The binder covers a mixed surface on its target, an SDR family NAD(P)-dependent oxidoreductase from Hyphomicrobiales. An exposed strand edge runs between two helices, one offering a hydrophobic patch and the other a row of acidic side chains, with more charged residues in the loops nearby.

Target sequence: MAGEQKDRVILVTGASRGIGRAALRALAEKGAYVVATARTLEALDGIEAEAKSLGGAATPVACEMSEAGDIDELAALIAHRFSRLDGLFGNAGILGRKQPVGDLPPEDFDAALAINLTANFRLLHRLDPLLRKSAAGRALFVTSGVAWKRHAGWAPYAVSKAALEALVGVYAHEIEGTTVRANLISPGPIRTELRTEAWPEEDPESVPRPEALGPSVLTMLSPGFDQNGVIFDFKSKRYTRCQPPG

Starting minibinder, 93 residues: GGLDEDRLLADPNYKKLDPETKQLAKQFLRALNAGDVDAVKRLRFQLQLRIFDGNQALYKVMRNIEAMVFEAAKNGDPLFRNPSKFFFHVERR

All structures and binding outcomes here are computed, and none has been checked by experiment. Each step makes one substitution in the binder and compares it with the baseline, the best design so far.

## Step 1: Asparagine at 52

What does changing phenylalanine 52 to asparagine do to binding? It greatly reduces predicted binding. Phe52, on binder helix 4, lies against the target's Thr59, Val61, Leu77, Arg81 and Phe82. The variant has no reliably modelled pose, but a small polar group is probably ill suited to this largely hydrophobic patch.

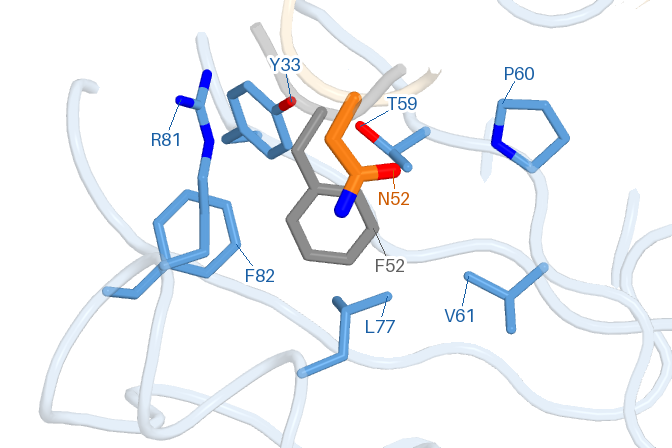
Phenylalanine 52 (old side chain, gray) to asparagine (new, orange), with target residues including Tyr33, Leu77 and Phe82 in blue. In every panel, a dashed line is a polar contact in that particular model; the text counts only contacts that most of the models share.

## Step 2: Alanine at 48

Does glutamine 48 to alanine make the design bind more or less avidly? Far less avidly, by prediction. Gln48, also on helix 4, hydrogen bonds to the backbone of target Pro60 and touches Val61 and Leu77. Alanine cannot supply that bond, and the binder's placement becomes uncertain.

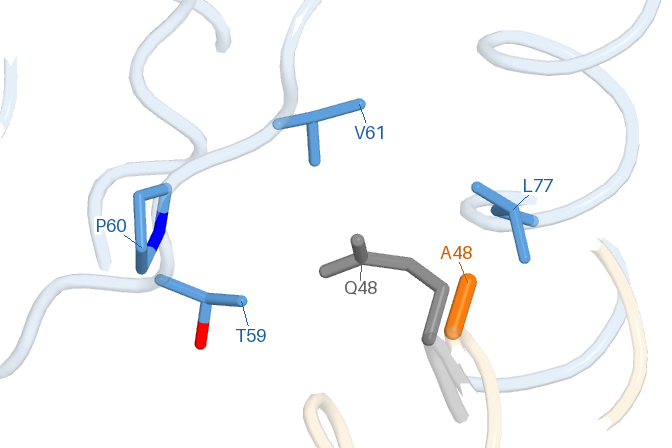
Glutamine 48 to alanine, near target Pro60, Val61 and Leu77.

## Step 3: Glycine at 63

Is binding up, down or flat with arginine 63 to glycine? Predicted binding is sharply down. From helix 5, Arg63 rests against target Leu41 and Glu42 and forms a salt bridge with Asp45. No dependable pose emerges with glycine, which removes the side chain and may also loosen the helix.

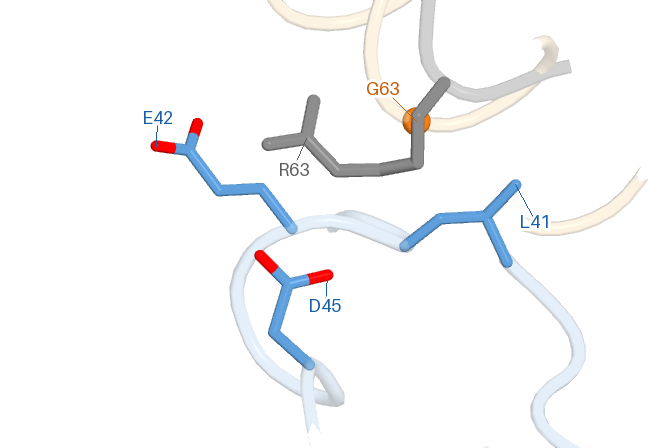
Arginine 63 to glycine, near target Leu41, Glu42 and Asp45.

## Step 4: Leucine at 48

What follows from glutamine 48 to leucine? Predicted binding is reduced. Leucine still reaches target Leu77 but loses Val61 and the hydrogen bond to Pro60, suggesting that bulk alone cannot replace the amide.

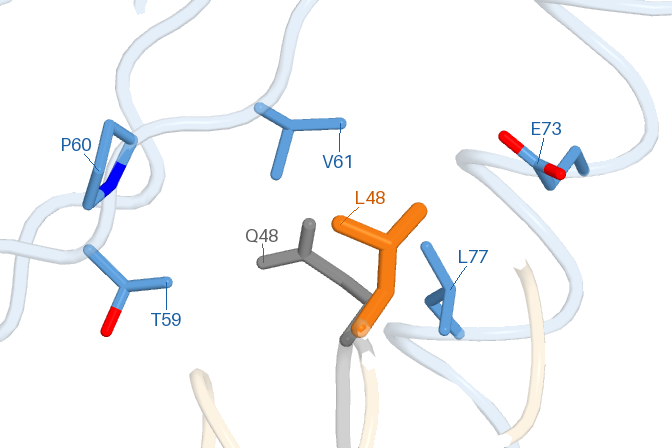
Glutamine 48 to leucine, beside target Pro60, Val61 and Leu77.

## Step 5: Tyrosine at 63

Does arginine 63 to tyrosine give a tighter or looser grip? A much looser one is predicted. Tyrosine keeps contact with target Leu41 and Glu42 but gives up the Asp45 salt bridge, and binder Tyr59 loses its hydrogen bond to that aspartate. Binder Lys60 pairs with Asp45 instead, apparently without making up the loss.

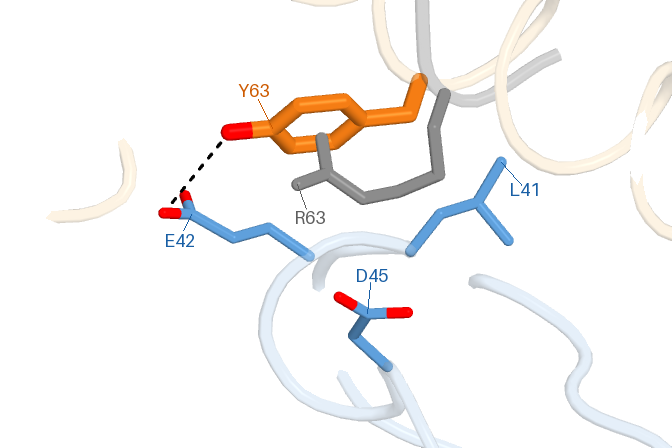
Arginine 63 to tyrosine, beside target Leu41, Glu42 and Asp45.

## Step 6: Methionine at 52

Which way does phenylalanine 52 to methionine move binding? Strongly up in the prediction, and this variant becomes the baseline. Methionine keeps the backbone hydrogen bond to target Tyr33 and the packing against Thr59 and Leu77, though it touches fewer residues than the ring.

Farther away, binder Val90 gains a backbone hydrogen bond to target Arg39, and binder Arg92 a salt bridge with target Glu64. A flexible hydrophobic side chain may let the whole binder settle more comfortably.

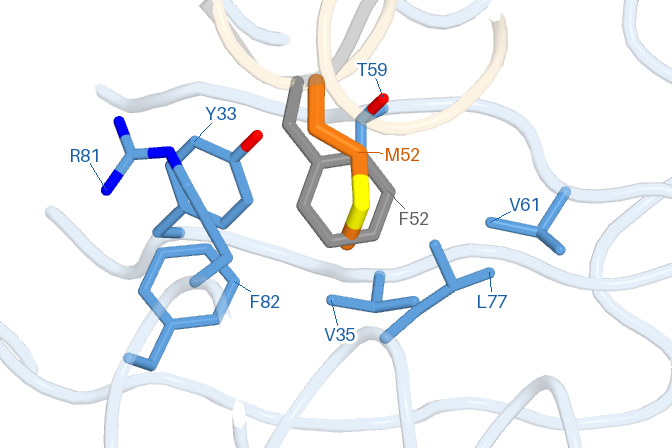
Phenylalanine 52 to methionine, among target Tyr33, Thr59, Leu77 and Phe82.

## Step 7: Arginine at 41

What is the effect of lysine 41 to arginine? Predicted binding is essentially unaltered, so lysine stays. Lys41, on helix 4, leans on target Glu73, whereas arginine touches Gly69 and forms salt bridges with Asp70 and Glu73. Binder Arg44 and His89 each lose a hydrogen bond, which may offset the gains.

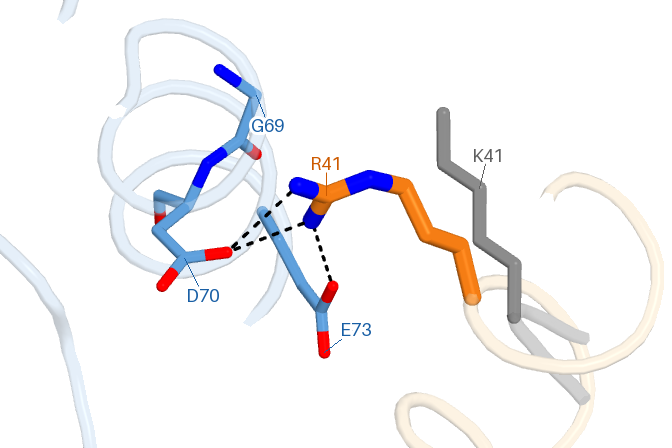
Lysine 41 to arginine, near target Gly69, Asp70 and Glu73.

## Step 8: Leucine at 48, alongside Met52

With Met52 present, does the glutamine 48 to leucine variant bind more or less avidly? It is predicted to bind far less avidly. Again only the contact with target Leu77 survives. Every replacement tried here removes the amide that bonds to the Pro60 backbone, making that bond a likely anchor.

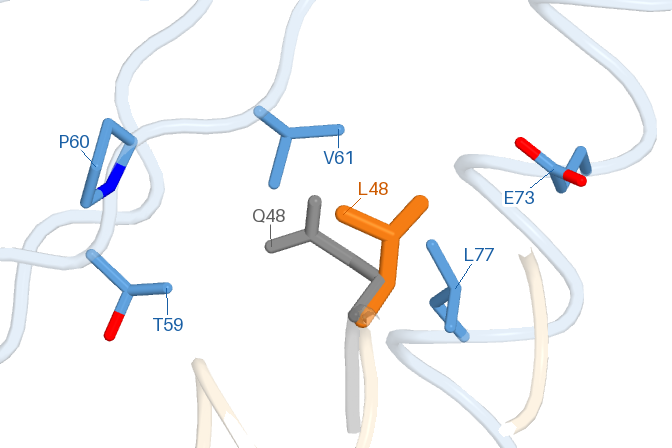
Glutamine 48 to leucine, with target Thr59, Pro60, Val61 and Leu77.

## Step 9: Leucine at 45

Does binding rise, fall or hold with phenylalanine 45 to leucine? Computed binding falls steeply. The ring, on helix 4, spans target Ala76, Leu77 and His80, while leucine reaches only Leu77. This face of the target helix seems to need a broad side chain to cover it.

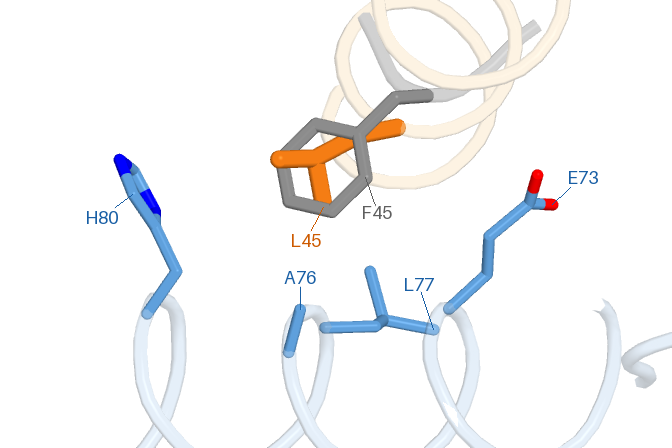
Phenylalanine 45 to leucine, near target Ala76, Leu77 and His80.

## Step 10: Leucine at 66

How does glutamate 66 to leucine affect binding? Greatly reduced binding is expected. Glu66, on helix 5, hydrogen bonds to the backbone of target Leu41 and Glu42 at the start of a helix, where free NH groups welcome a carboxylate. Leucine cannot accept those bonds and finds no lasting contact.

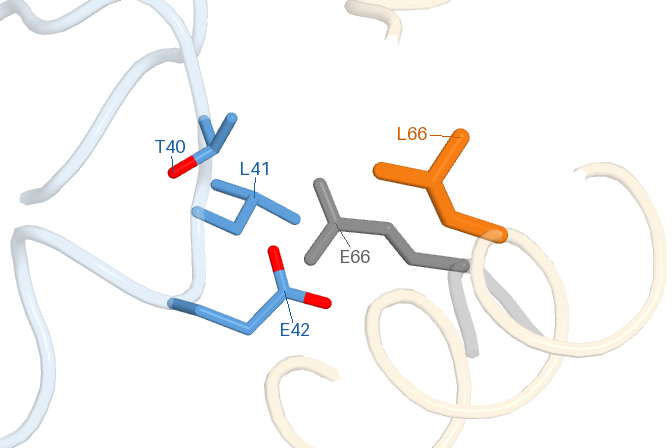
Glutamate 66 to leucine, beside target Thr40, Leu41 and Glu42.

## Step 11: Histidine at 63

Is binding stronger or weaker with arginine 63 to histidine? Much weaker, as modelled. Histidine touches target Glu42 and hydrogen bonds to Asp45, but loses Leu41 and the salt bridge. Together with glycine and tyrosine, it suggests that this position needs both reach and positive charge.

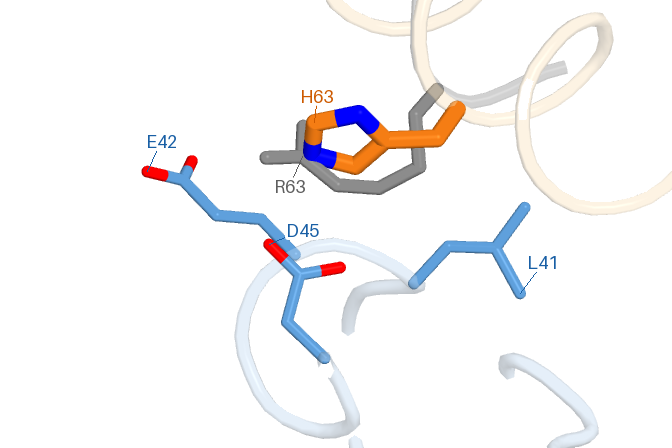
Arginine 63 to histidine, with target Leu41, Glu42 and Asp45.

## Step 12: Alanine at 49

Up, down or flat for leucine 49 to alanine? Predicted binding is about flat, and the baseline stands. Leu49, on helix 4, sits against target Leu77 and His80, which alanine only grazes. That packing appears to matter less than the neighbouring ring of binder Phe45.

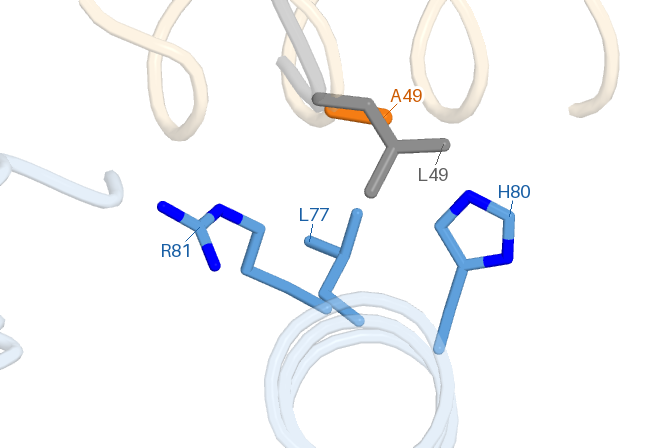
Leucine 49 to alanine, near target Leu77, His80 and Arg81.

## Step 13: Asparagine at 89

What comes of histidine 89 to asparagine? Computed binding is reduced. His89, in the binder's terminal loop, touches target Glu64 and hydrogen bonds to Asp70. Asparagine bonds to Gly69 and Asp70, but the binder shifts, and its Arg44 and Val90 lose their hydrogen bonds to target Ala62 and Arg39. Those losses may outweigh the local gains.

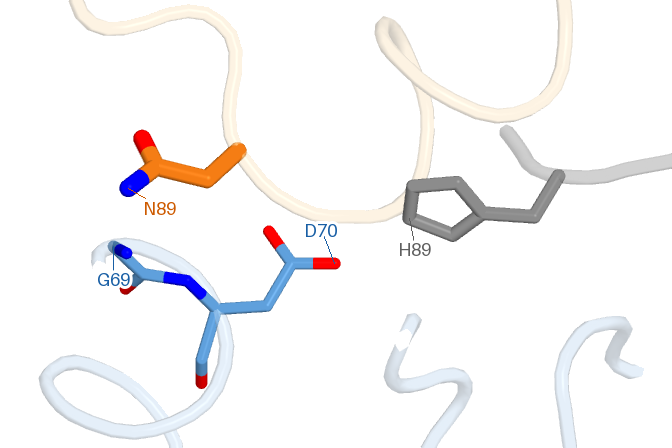
Histidine 89 to asparagine near target Gly69 and Asp70, with the old binder laid onto the new pose.

## Step 14: Tyrosine at 41

Does the lysine 41 to tyrosine variant bind more or less avidly? About equally avidly in the prediction, so it is not carried forward. Tyrosine keeps target Glu73, adds Gly69 and hydrogen bonds to Asp70, while binder His89 loses its hold on Glu64 and Asp70. As with arginine, contacts seem to be traded around this acidic patch.

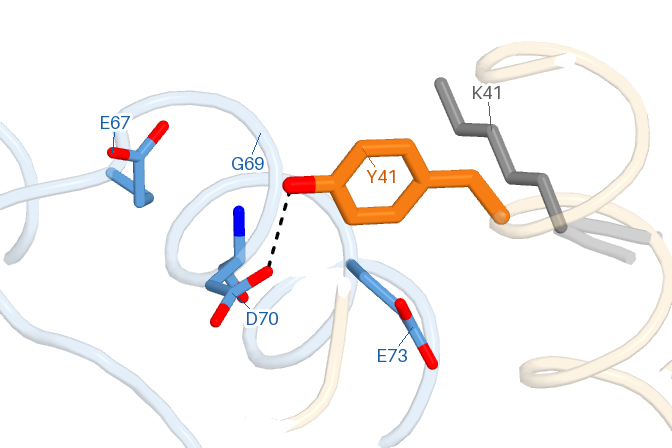
Lysine 41 to tyrosine, beside target Gly69, Asp70 and Glu73.

## Step 15: Proline at 90

Where does valine 90 to proline take binding? Predicted binding goes up, and Pro90 joins Met52 in the baseline. Valine and proline make the same backbone hydrogen bond to target Arg39. Binder Glu66 regains contact with target Thr40, but it also does so in variants that bring no benefit. The contacts leave the gain unexplained, though proline may stiffen the loop in a useful shape.

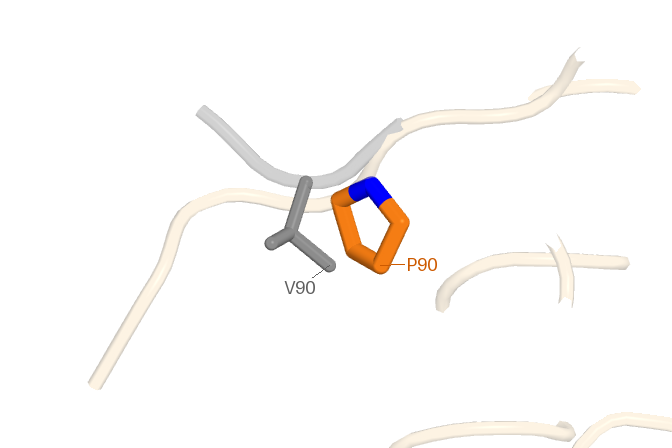
Valine 90 to proline, with no target residue close enough to be drawn.

## Step 16: Proline at 44

What is the consequence of arginine 44 to proline? Modelled binding is greatly reduced. Arg44 hydrogen bonds to the backbone of target Ala62, whereas proline makes no consistent contact, and binder Lys41 loses its salt bridge with target Glu73. Proline also lacks a backbone NH and probably disturbs helix 4.

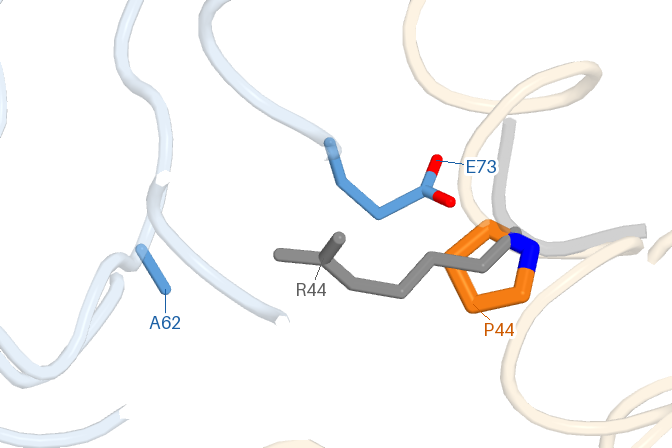
Arginine 44 to proline, near target Ala62 and Glu73.

## Step 17: Asparagine at 87

Does phenylalanine 87 to asparagine tighten or loosen binding? Predicted binding is about equal, and the baseline is kept. This loop position swaps packing against target Glu73 for a hydrogen bond to Asp70. A new salt bridge from binder Glu91 to target Arg39 may help balance contacts lost by binder Lys41 and Arg44.

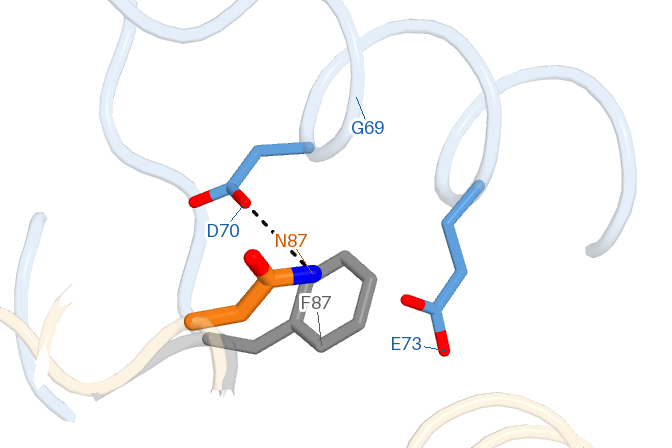
Phenylalanine 87 to asparagine, near target Gly69, Asp70 and Glu73.

## What this target wants

The best design carries two substitutions, phenylalanine 52 to methionine and valine 90 to proline. Its interface is confidently modelled, and its predicted binding is far better than the starting design's.

Final sequence: GGLDEDRLLADPNYKKLDPETKQLAKQFLRALNAGDVDAVKRLRFQLQLRIMDGNQALYKVMRNIEAMVFEAAKNGDPLFRNPSKFFFHPERR

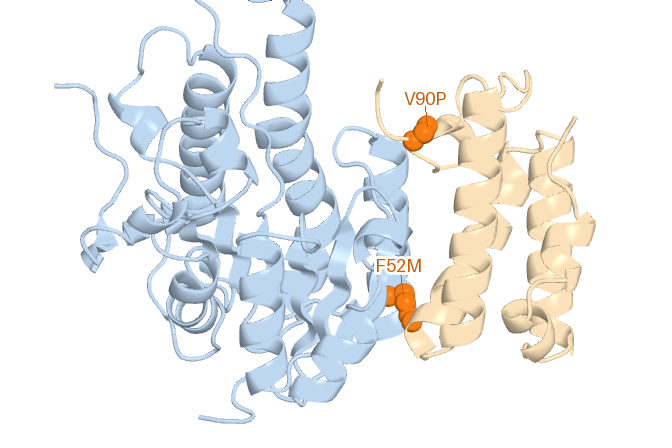
The final complex, with the target pale blue, the binder pale orange, and the side chains of binder Met52 and Pro90 as orange spheres.

The predictions favor hydrophobic cover around target Leu77, with a broad ring at binder position 45 and a flexible methionine at 52. They also favor three polar anchors on the binder: Gln48 for the backbone of target Pro60, Arg63 for target Asp45, and Glu66 for the backbone of target Leu41 and Glu42. In the binder's terminal loop, histidine is preferred at 89 and proline at 90.

Binder positions 41, 49 and 87 tolerate the substitutions tried, and extra contacts at 41 bring no predicted gain. The changes to avoid, by these predictions, are replacing a polar anchor, shrinking the side chain at 45, putting a small polar residue at 52, and placing proline within the helix at 44.